# Shaping a nanobody against a DUF3768 domain-containing protein

The nanobody in this tutorial covers a patch of β-strands on a DUF3768 domain-containing protein, along with neighboring loops and helical edges. This surface mixes nonpolar side chains with many acidic ones.

Target sequence: MVEYPNKTAQARRRDLTPTERIKLLNDWLRMHGGGGRIAMTAGIAALEDELRNKVIAAVRGFDAFDDDNDPHGEHDCATIEVEDVSILFKIDYYDLTLSHHSPDHSDPDVTCRVLTLMLAEEY

Starting nanobody: EVQLQASGGGLVQAGGSLRLSCAASGSTFGRAIMAWYRQSPGKERELVAKSRSLGNIYADSVKGRFTISNDAAKNTVDLQMNSLKPEDTAVYYCNAEYFVKTRGHLEKGDVWGQGTQVTVSS

Modelled complex:
């Protein structure tokens, strides 16, 4: 289990809106690999190793969210251009059985969070 | 919403060249995925070329003669058409696939340009 940051950050979680909590959980998964699952599509898997590693690093380090590409403030998806390859990353929220949508995207106790890396054209 | 502006059509002799250009504007979620289609009288609209990250797609009838290219800075896609034949006579349409972000969901839509006539005389 990947833990949240120190006590000060944890204490502020009690004051977060559902959207802010979703953003924090999504950032944790994308940046640190914790609190969910990461999948890659066939298009990503087929990239040469060096390029695929650059794609993974670019997704992990992505910080260019704005009102145009992230109008709801969840940090759940964006596109990235890496060496002429257009990448989409997207987080989907399932219930714990992976059978339905999560009943509450802001609650990790009822959500299985899945980050998928794909070519934009695969979507 | 994404809007398309196409240009570059015209009349040309067989063996000649033309360059079509299509600019996408209004997209707020990533770059649109651009393609060129064409429609000859009495035929269905057919894919000519589609820009893709891991290899562009071309109709068999245009391979080696046509080249699709992107300009990310201008958000444009061009179709360079060389060695034109009378059979290439058609209205050429650009198409853009784009994403629309809603809460918890990502939709894919597309939009068509108005078309530009290319006429290749014998």
């Amino acid at each position: 289990m990947v833990e949240y940051p120190n006590k000060t950050a944890q204490a502020r979680r009690r004051d977060l809106t559902p959207t802010e909590r979703i953003k924090l959980l999504n950032d944790w998964l994308r940046m640190h690999g914790g609190g969910g699952r990461i999948a890659m599509t066939a298009g990503i898997a087929a990239l040469e190793d060096e390029l695929r590693n650059k794609v993974i690093a670019a997704v992990r380090g992505f910080d260019a969210f704005d009102d145009d590409n992230d109008p709801h403030g969840e940090h759940d998806c964006a596109t990235i251009e890496v060496e002429d390859v257009s990448i989409l990353f997207k987080i989907d929220y399932y219930d714990l059985t992976l059978s339905h949508h999560s009943p509450d995207h802001s609650d990790p106790d009822v959500t299985c969070r899945v980050l998928t890396l794909m070519l934009a054209e695969e979507y | 919403e994404v809007q398309l502006q196409a240009s570059g059509g015209g009349l040309v002799q067989a063996g000649g060249s033309l360059r079509l250009s299509c600019a996408a504007s209004g997209s707020t979620f990533g770059r649109a995925i651009m393609a060129w289609y064409r429609q000859s009288p009495g035929k269905e609209r057919e894919l000519v070329a589609k820009s893709r990250s891991l290899g562009n797609i071309y109709a068999d009838s245009v391979k080696g003669r046509f080249t699709i290219s992107n300009d990310a800075a201008k958000n444009t896609v061009d179709l360079q058409m060389n060695s034109l034949k009378p059979e290439d006579t058609a209205v050429y349409y650009c198409n853009a696939e784009y994403f629309v972000k809603t809460r918890g969901h990502l939709e894919k839509g597309d939009v068509w340009g108005q078309g530009t006539q290319v006429t290749v005389s014998s």

All structures and outcomes here are a model's predictions, not measurements, and real binding may differ. Residues are numbered sequentially along each chain, not by an antibody scheme. Substitutions are always in the binder, whose binding loops are CDR1, CDR2 and CDR3. Each mutant is built from and compared with the running best, initially the starting nanobody.

## 1. Arg103Asn

Q: In CDR3, Arg103 hydrogen-bonds to the target's Thr19, rests against His72 and forms a salt bridge with Glu74. What does Arg103Asn do?

A: The mutant ranks far lower, and the model cannot place it reliably on the target. Asparagine may be too short to replace arginine at this loop.

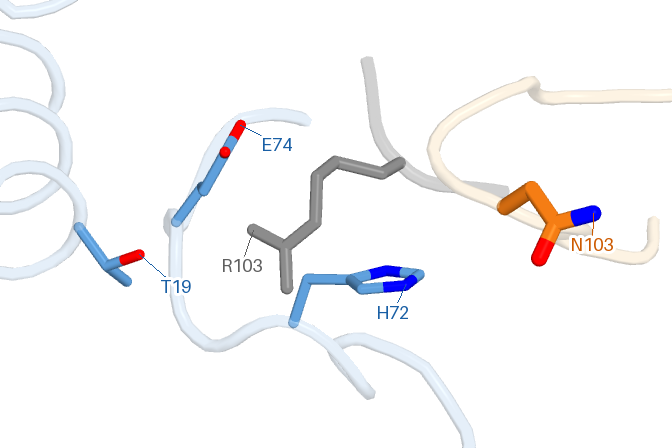
Arg103Asn, with the old side chain in gray, the new one in orange, and target Thr19, His72 and Glu74 in blue. Throughout, dashed lines are the polar contacts of just the one model drawn; the description keeps to bonds found in a majority of the models.

## 2. Leu106Tyr

Q: CDR3's Leu106 lies against target Leu88, Lys90 and Tyr123, and its backbone hydrogen-bonds to Tyr123. How does Leu106Tyr fare?

A: It is strongly disfavored by the calculation. No dependable binding geometry emerges, perhaps because a rigid, hydroxyl-bearing ring fits poorly in leucine's place.

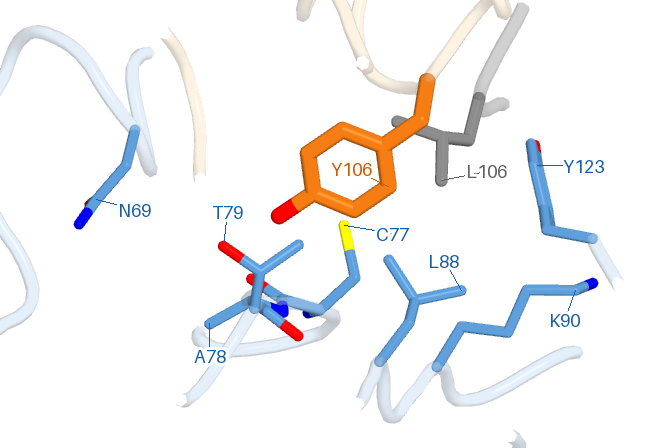
Leu106Tyr with target Asn69, Cys77, Ala78, Thr79, Leu88, Lys90 and Tyr123.

## 3. Arg103Ser

Q: Arg103Ser puts a small hydroxyl group where arginine reaches target Thr19, His72 and Glu74. What follows?

A: Binding is much less likely, by the model, and the nanobody's placement is uncertain. Serine and asparagine are both polar, which suggests that polarity alone cannot stand in for arginine's length and charge.

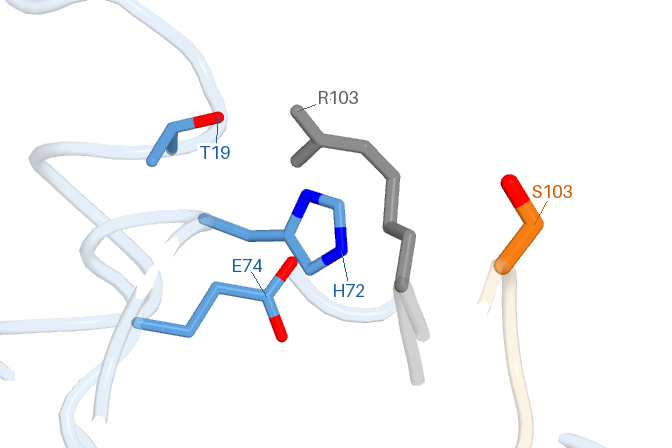
Arg103Ser with target Thr19, His72 and Glu74.

## 4. Arg52Asp

Q: Arg52 in CDR2 leans on target Glu121 and forms a salt bridge with it. What happens when Arg52Asp reverses the charge?

A: The design ranks far lower, with no trustworthy arrangement of the complex. Aspartate probably gives up the packing while repelling the glutamate.

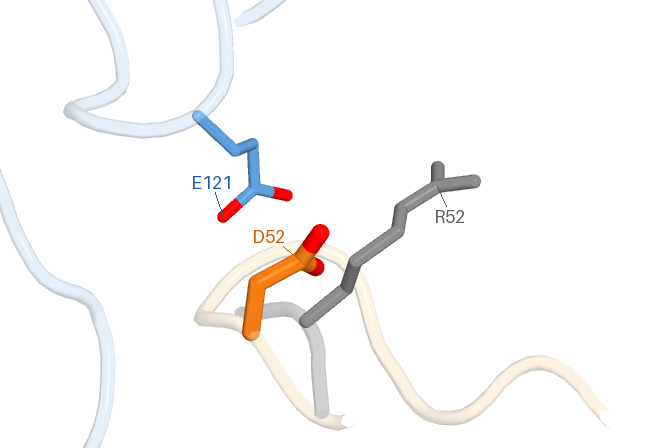
Arg52Asp, overlaid on the earlier design's pose, beside target Glu121.

## 5. Thr28Asp and Ser53Phe

Q: Thr28 in CDR1 grazes target Asp68 and Asn69. Ser53 in CDR2 contacts target Val85 and hydrogen-bonds to Glu121 and the backbone of Ser86. How do Thr28Asp and Ser53Phe fare together?

A: The calculation strongly disfavors the pair and leaves its docking unresolved. Either added negative charge near target Asp68 or the loss of serine's hydroxyl could be responsible.

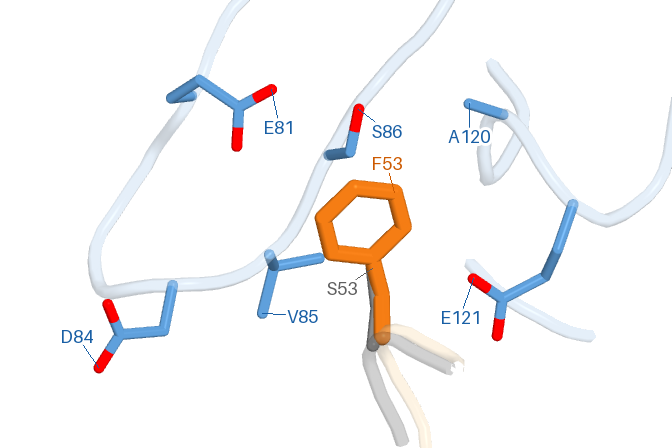
Ser53Phe, overlaid on the earlier pose, with target Glu81, Asp84, Val85, Ser86, Ala120 and Glu121.

## 6. His105Gly

Q: His105 in CDR3 makes no consistent contact with the target. Does removing its side chain, through His105Gly, matter?

A: The modelled interface improves, and this mutant becomes the running best. Gly105 brushes target Asp76 and Lys90, while binder Phe99 loses its packing on target Thr79. These contacts hardly explain the gain; glycine may let the loop turn more easily.

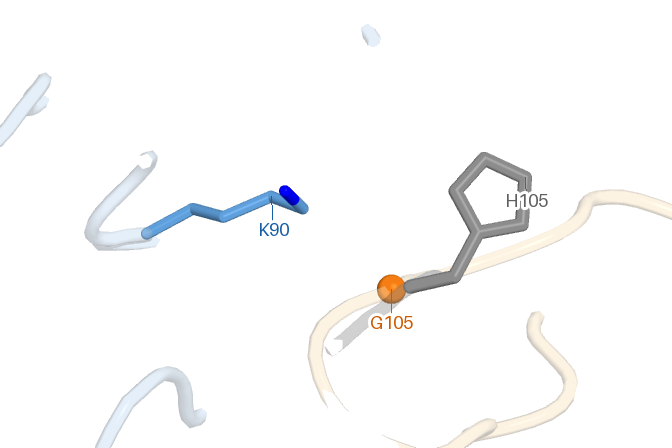
His105Gly beside target Lys90.

## 7. Ser53Tyr and Gly104Arg

Q: Ser53 sits against target Val85 and hydrogen-bonds to Ser86 and Glu121, while CDR3's Gly104 skims target Glu74, Asp76 and Lys90. What comes of Ser53Tyr with Gly104Arg?

A: This mutant ranks lower. Tyr53 contacts target Leu47, Asp84 and Val85 and keeps a backbone hydrogen bond to Glu121, but serine's side-chain bonds are gone. Arg104 finds no lasting partner, and binder Arg103 lets go of target His72 and Glu74. Binder Arg31 and Phe99 gain contacts with target Glu81 and Thr79, respectively, apparently too little to compensate. Neither substitution can be singled out.

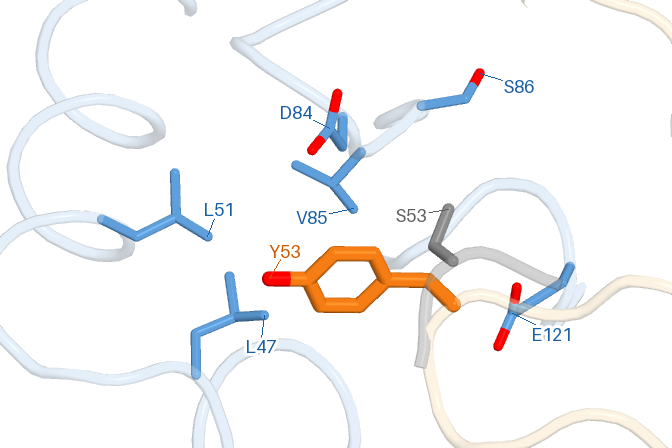
Ser53Tyr with target Leu47, Leu51, Asp84, Val85, Ser86 and Glu121.

## 8. Thr102Leu

Q: Thr102 in CDR3 only just reaches target His72. What is the effect of the more hydrophobic Thr102Leu?

A: The nanobody is less likely to bind, by the model. Leucine touches His72 just as lightly, so the contacts offer no explanation.

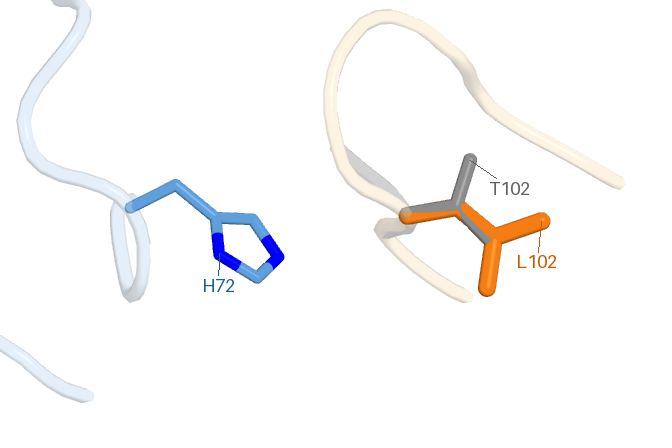
Thr102Leu beside target His72.

## 9. Gly104Tyr

Q: Gly104 lies at the fringe of target Glu74, Asp76 and Lys90. How does the design respond to Gly104Tyr?

A: The modelled interface deteriorates sharply. Tyrosine makes no stable contact, and binder Arg103 loses its salt bridge to target Glu74. Both bulky replacements at position 104 accompany changes at Arg103, suggesting that glycine supports the loop's shape.

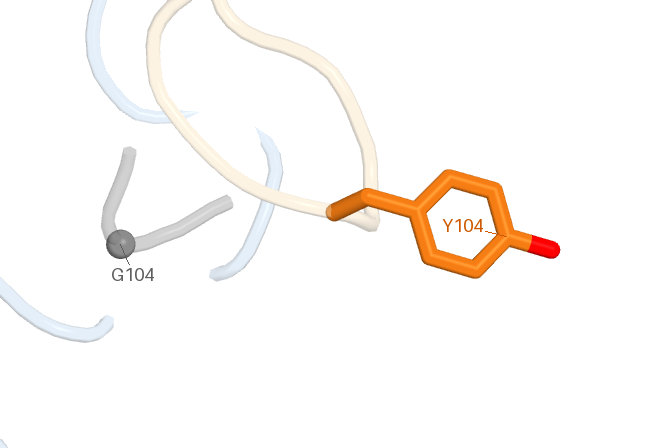
Gly104Tyr, with the old binder overlaid on the new pose and no target residue near enough to draw.

## 10. Arg31Ile

Q: Arg31 in CDR1 forms a salt bridge with target Glu81. What does Arg31Ile bring?

A: It is favored by the calculation and joins His105Gly in the running best. Ile31 only grazes target Ser86 and Ala120. Elsewhere, binder Thr28 settles against target Asp68, the backbone of binder Phe29 hydrogen-bonds to target Thr79, and Ala72 of the nanobody framework meets target Glu81. The benefit may come from this closer seating, even though binder Arg103 loses its salt bridge to target Glu74.

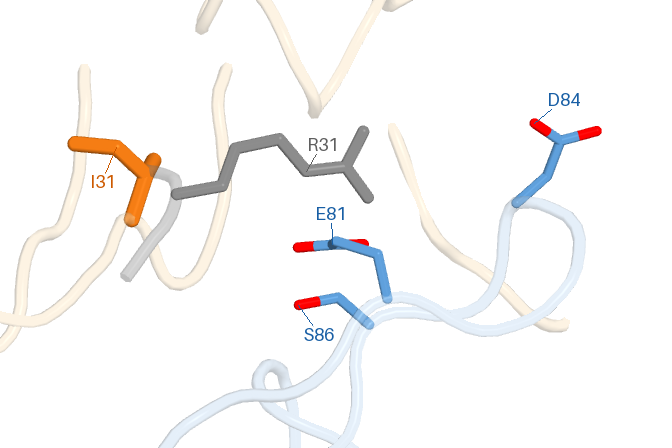
Arg31Ile with target Glu81, Asp84 and Ser86.

## 11. Thr28Ser and Leu106Met

Q: Thr28 now rests on target Asp68 and shares a backbone hydrogen bond with Asn69; Leu106 contacts target Leu88, Lys90 and Tyr123. Where do Thr28Ser and Leu106Met leave the design?

A: It ranks lower. Ser28 keeps the packing but not the hydrogen bond, while Met106 retains leucine's contacts and adds target Cys77. Binder Phe29 and Arg52 lose packing on target Leu88 and Glu121, respectively. Either substitution could be loosening the fit.

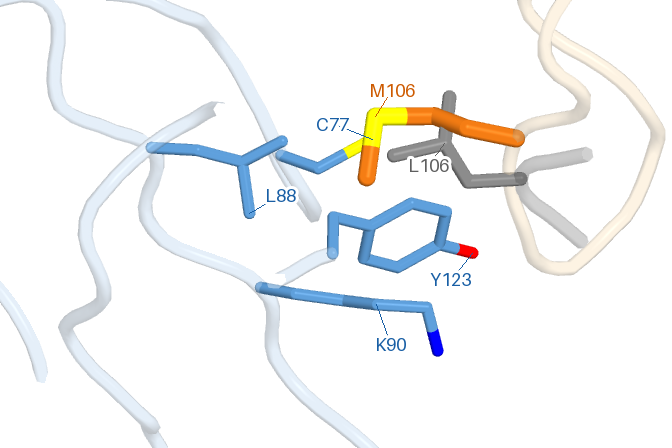
Leu106Met with target Cys77, Leu88, Lys90 and Tyr123.

## 12. Phe99Leu and Lys101Arg

Q: In CDR3, Phe99 spans target Thr79, Leu88, Ala120 and Tyr123, while Lys101 lies along target Pro71 and Cys77 and pairs with Asp76. What do Phe99Leu and Lys101Arg do together?

A: The calculation disfavors them. Arg101 preserves lysine's contacts, but Leu99 holds only Tyr123. Binder Ala32 gains packing on target Ala120, while binder Thr28 and Arg52 lose theirs. The missing ring is a plausible cause, though this pair does not isolate it.

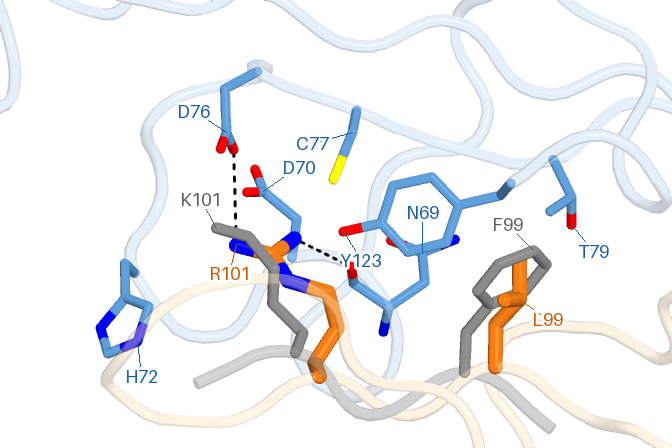
Lys101Arg and Phe99Leu with target Asn69, Asp70, His72, Asp76, Cys77, Thr79 and Tyr123.

## 13. Phe99Ser

Q: Phe99Ser replaces the ring that meets target Thr79, Leu88, Ala120 and Tyr123. What is its effect alone?

A: By the model, this mutant is far less likely to bind, and it has no well-defined position on the target. Serine is probably too small and polar to cover this largely nonpolar patch.

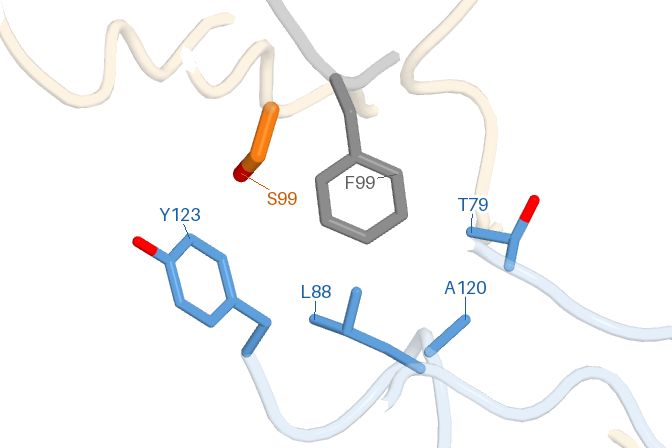
Phe99Ser, overlaid on the earlier pose, with target Thr79, Leu88, Ala120 and Tyr123.

## 14. Gly55Arg and Asn56Ser

Q: Neither Gly55 nor Asn56 in CDR2 regularly touches the target. How do Gly55Arg and Asn56Ser fare?

A: The mutant ranks higher, and both substitutions enter the running best. Neither new residue makes a persistent contact, so the contacts leave the gain unexplained. A positive charge may suit the acidic target from a distance, but either substitution could be responsible.

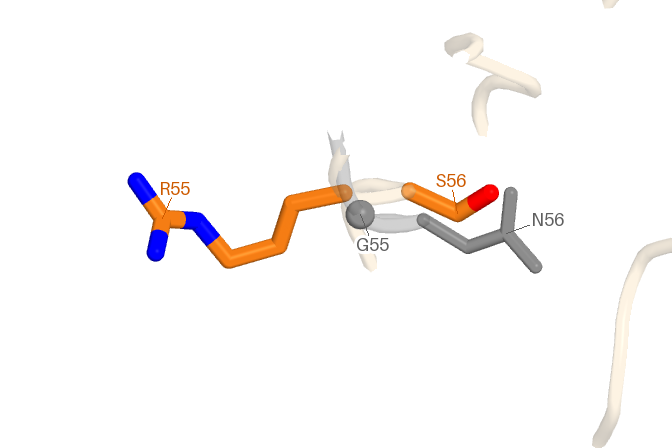
Gly55Arg and Asn56Ser, with no target residue near enough to draw.

## 15. Leu106Phe

Q: Leu106 now nestles among target Cys77, Leu88, Lys90 and Tyr123. What happens with Leu106Phe?

A: The modelled interface deteriorates greatly. Phe106 trades target Lys90 for Ala78, and the backbone of binder Gly104 gains a hydrogen bond to Lys90. Meanwhile, binder Thr28 loses its hold on target Asp68 and Asn69, and binder Phe29 loses target Leu88. Taken with tyrosine and methionine, this suggests that leucine's shape best accommodates the surrounding contacts.

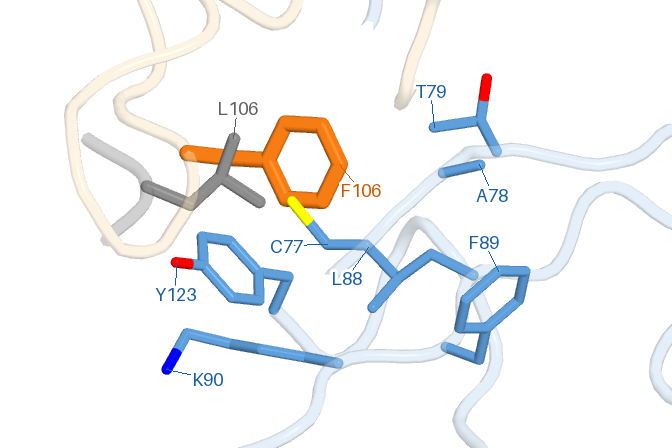
Leu106Phe with target Cys77, Ala78, Thr79, Leu88, Phe89, Lys90 and Tyr123.

## 16. Arg52Thr and Gly105Ala

Q: Arg52 lies against target Glu121, now without a salt bridge, and Gly105 brushes target Asp76 and Lys90. What results from Arg52Thr with Gly105Ala?

A: The pair is heavily disfavored by the calculation. Thr52 still meets Glu121, Ala105 has no regular target contact, and binder Arg103 gains a hydrogen bond to target His72. Such modest shifts do not explain the drop; lost positive charge or a stiffer CDR3 might.

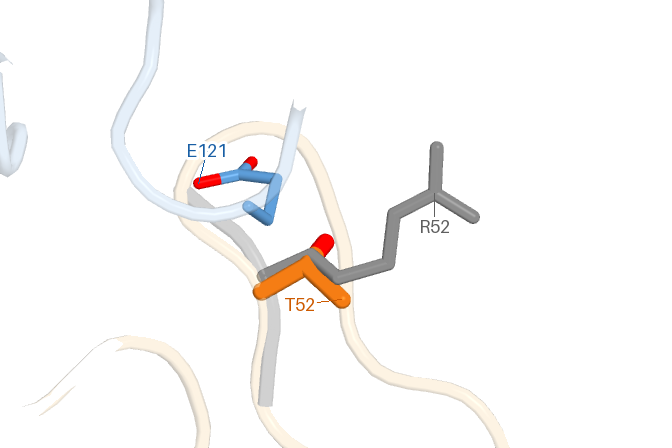
Arg52Thr beside target Glu121.

## 17. Arg103Asn

Q: In the running best, Arg103 rests on target His72 and hydrogen-bonds to it through its own backbone. How does Arg103Asn fare in this setting?

A: It ranks lower. Asn103 scarcely reaches His72. Binder Arg52 and Lys101 gain packing on target Ser86 and His72, respectively, but binder Thr28 loses its bond to target Asn69 and binder Leu54 leaves target Leu119. Arginine's reach seems useful even without the salt bridge to target Glu74.

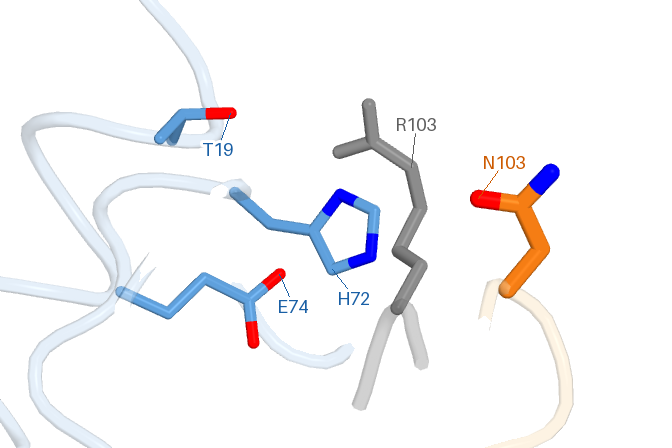
Arg103Asn with target Thr19, His72 and Glu74.

## What this target wants from a binder

The overall best is mutant 14, which carries Arg31Ile, Gly55Arg, Asn56Ser and His105Gly. It ranks far higher than the starting nanobody, and its interface is predicted with confidence.

Final nanobody: EVQLQASGGGLVQAGGSLRLSCAASGSTFGIAIMAWYRQSPGKERELVAKSRSLRSIYADSVKGRFTISNDAAKNTVDLQMNSLKPEDTAVYYCNAEYFVKTRGGLEKGDVWGQGTQVTVSS

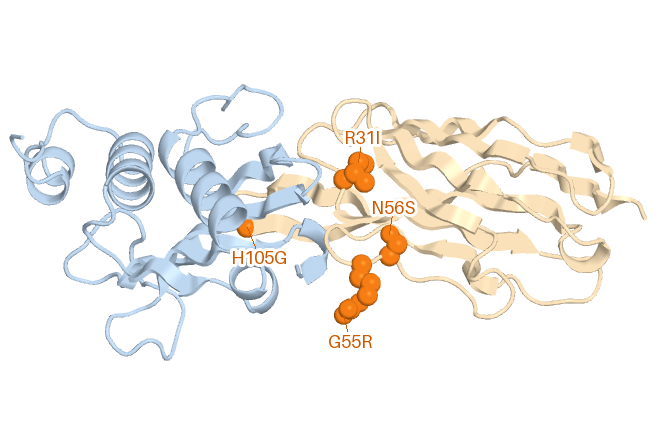
The final complex, with the target in pale blue, the binder in pale orange, and side chains that differ from the start as orange spheres.

The predictions favor a hydrophobic center in which binder Phe29, Phe99 and Leu106 gather around target Leu88 and together cover Cys77, Thr79 and Tyr123. Position 99 appears to need a broad ring, and position 106 the branched shape of leucine.

Around this center, they favor a small hydrogen-bonding serine at binder position 53, and long, positive arginines at 52 and 103 against target Glu121 and His72. Binder Thr28 holds target Asp68 and Asn69, and binder Lys101 pairs with target Asp76. Binder Ile33, Leu54 and Lys108 meet target Glu121, Leu119 and Tyr123, though these three binder positions, like Phe29, are untested by substitution.

The favored substitutions themselves make little direct contact: isoleucine at 31, glycine at 105, and arginine with serine at 55 and 56. By the model, a designer should preserve the center and explore its edges, while avoiding an acid at 52, short side chains at 99 or 103, leucine at 102, bulk at 104, and aromatic rings at 106 and probably 53.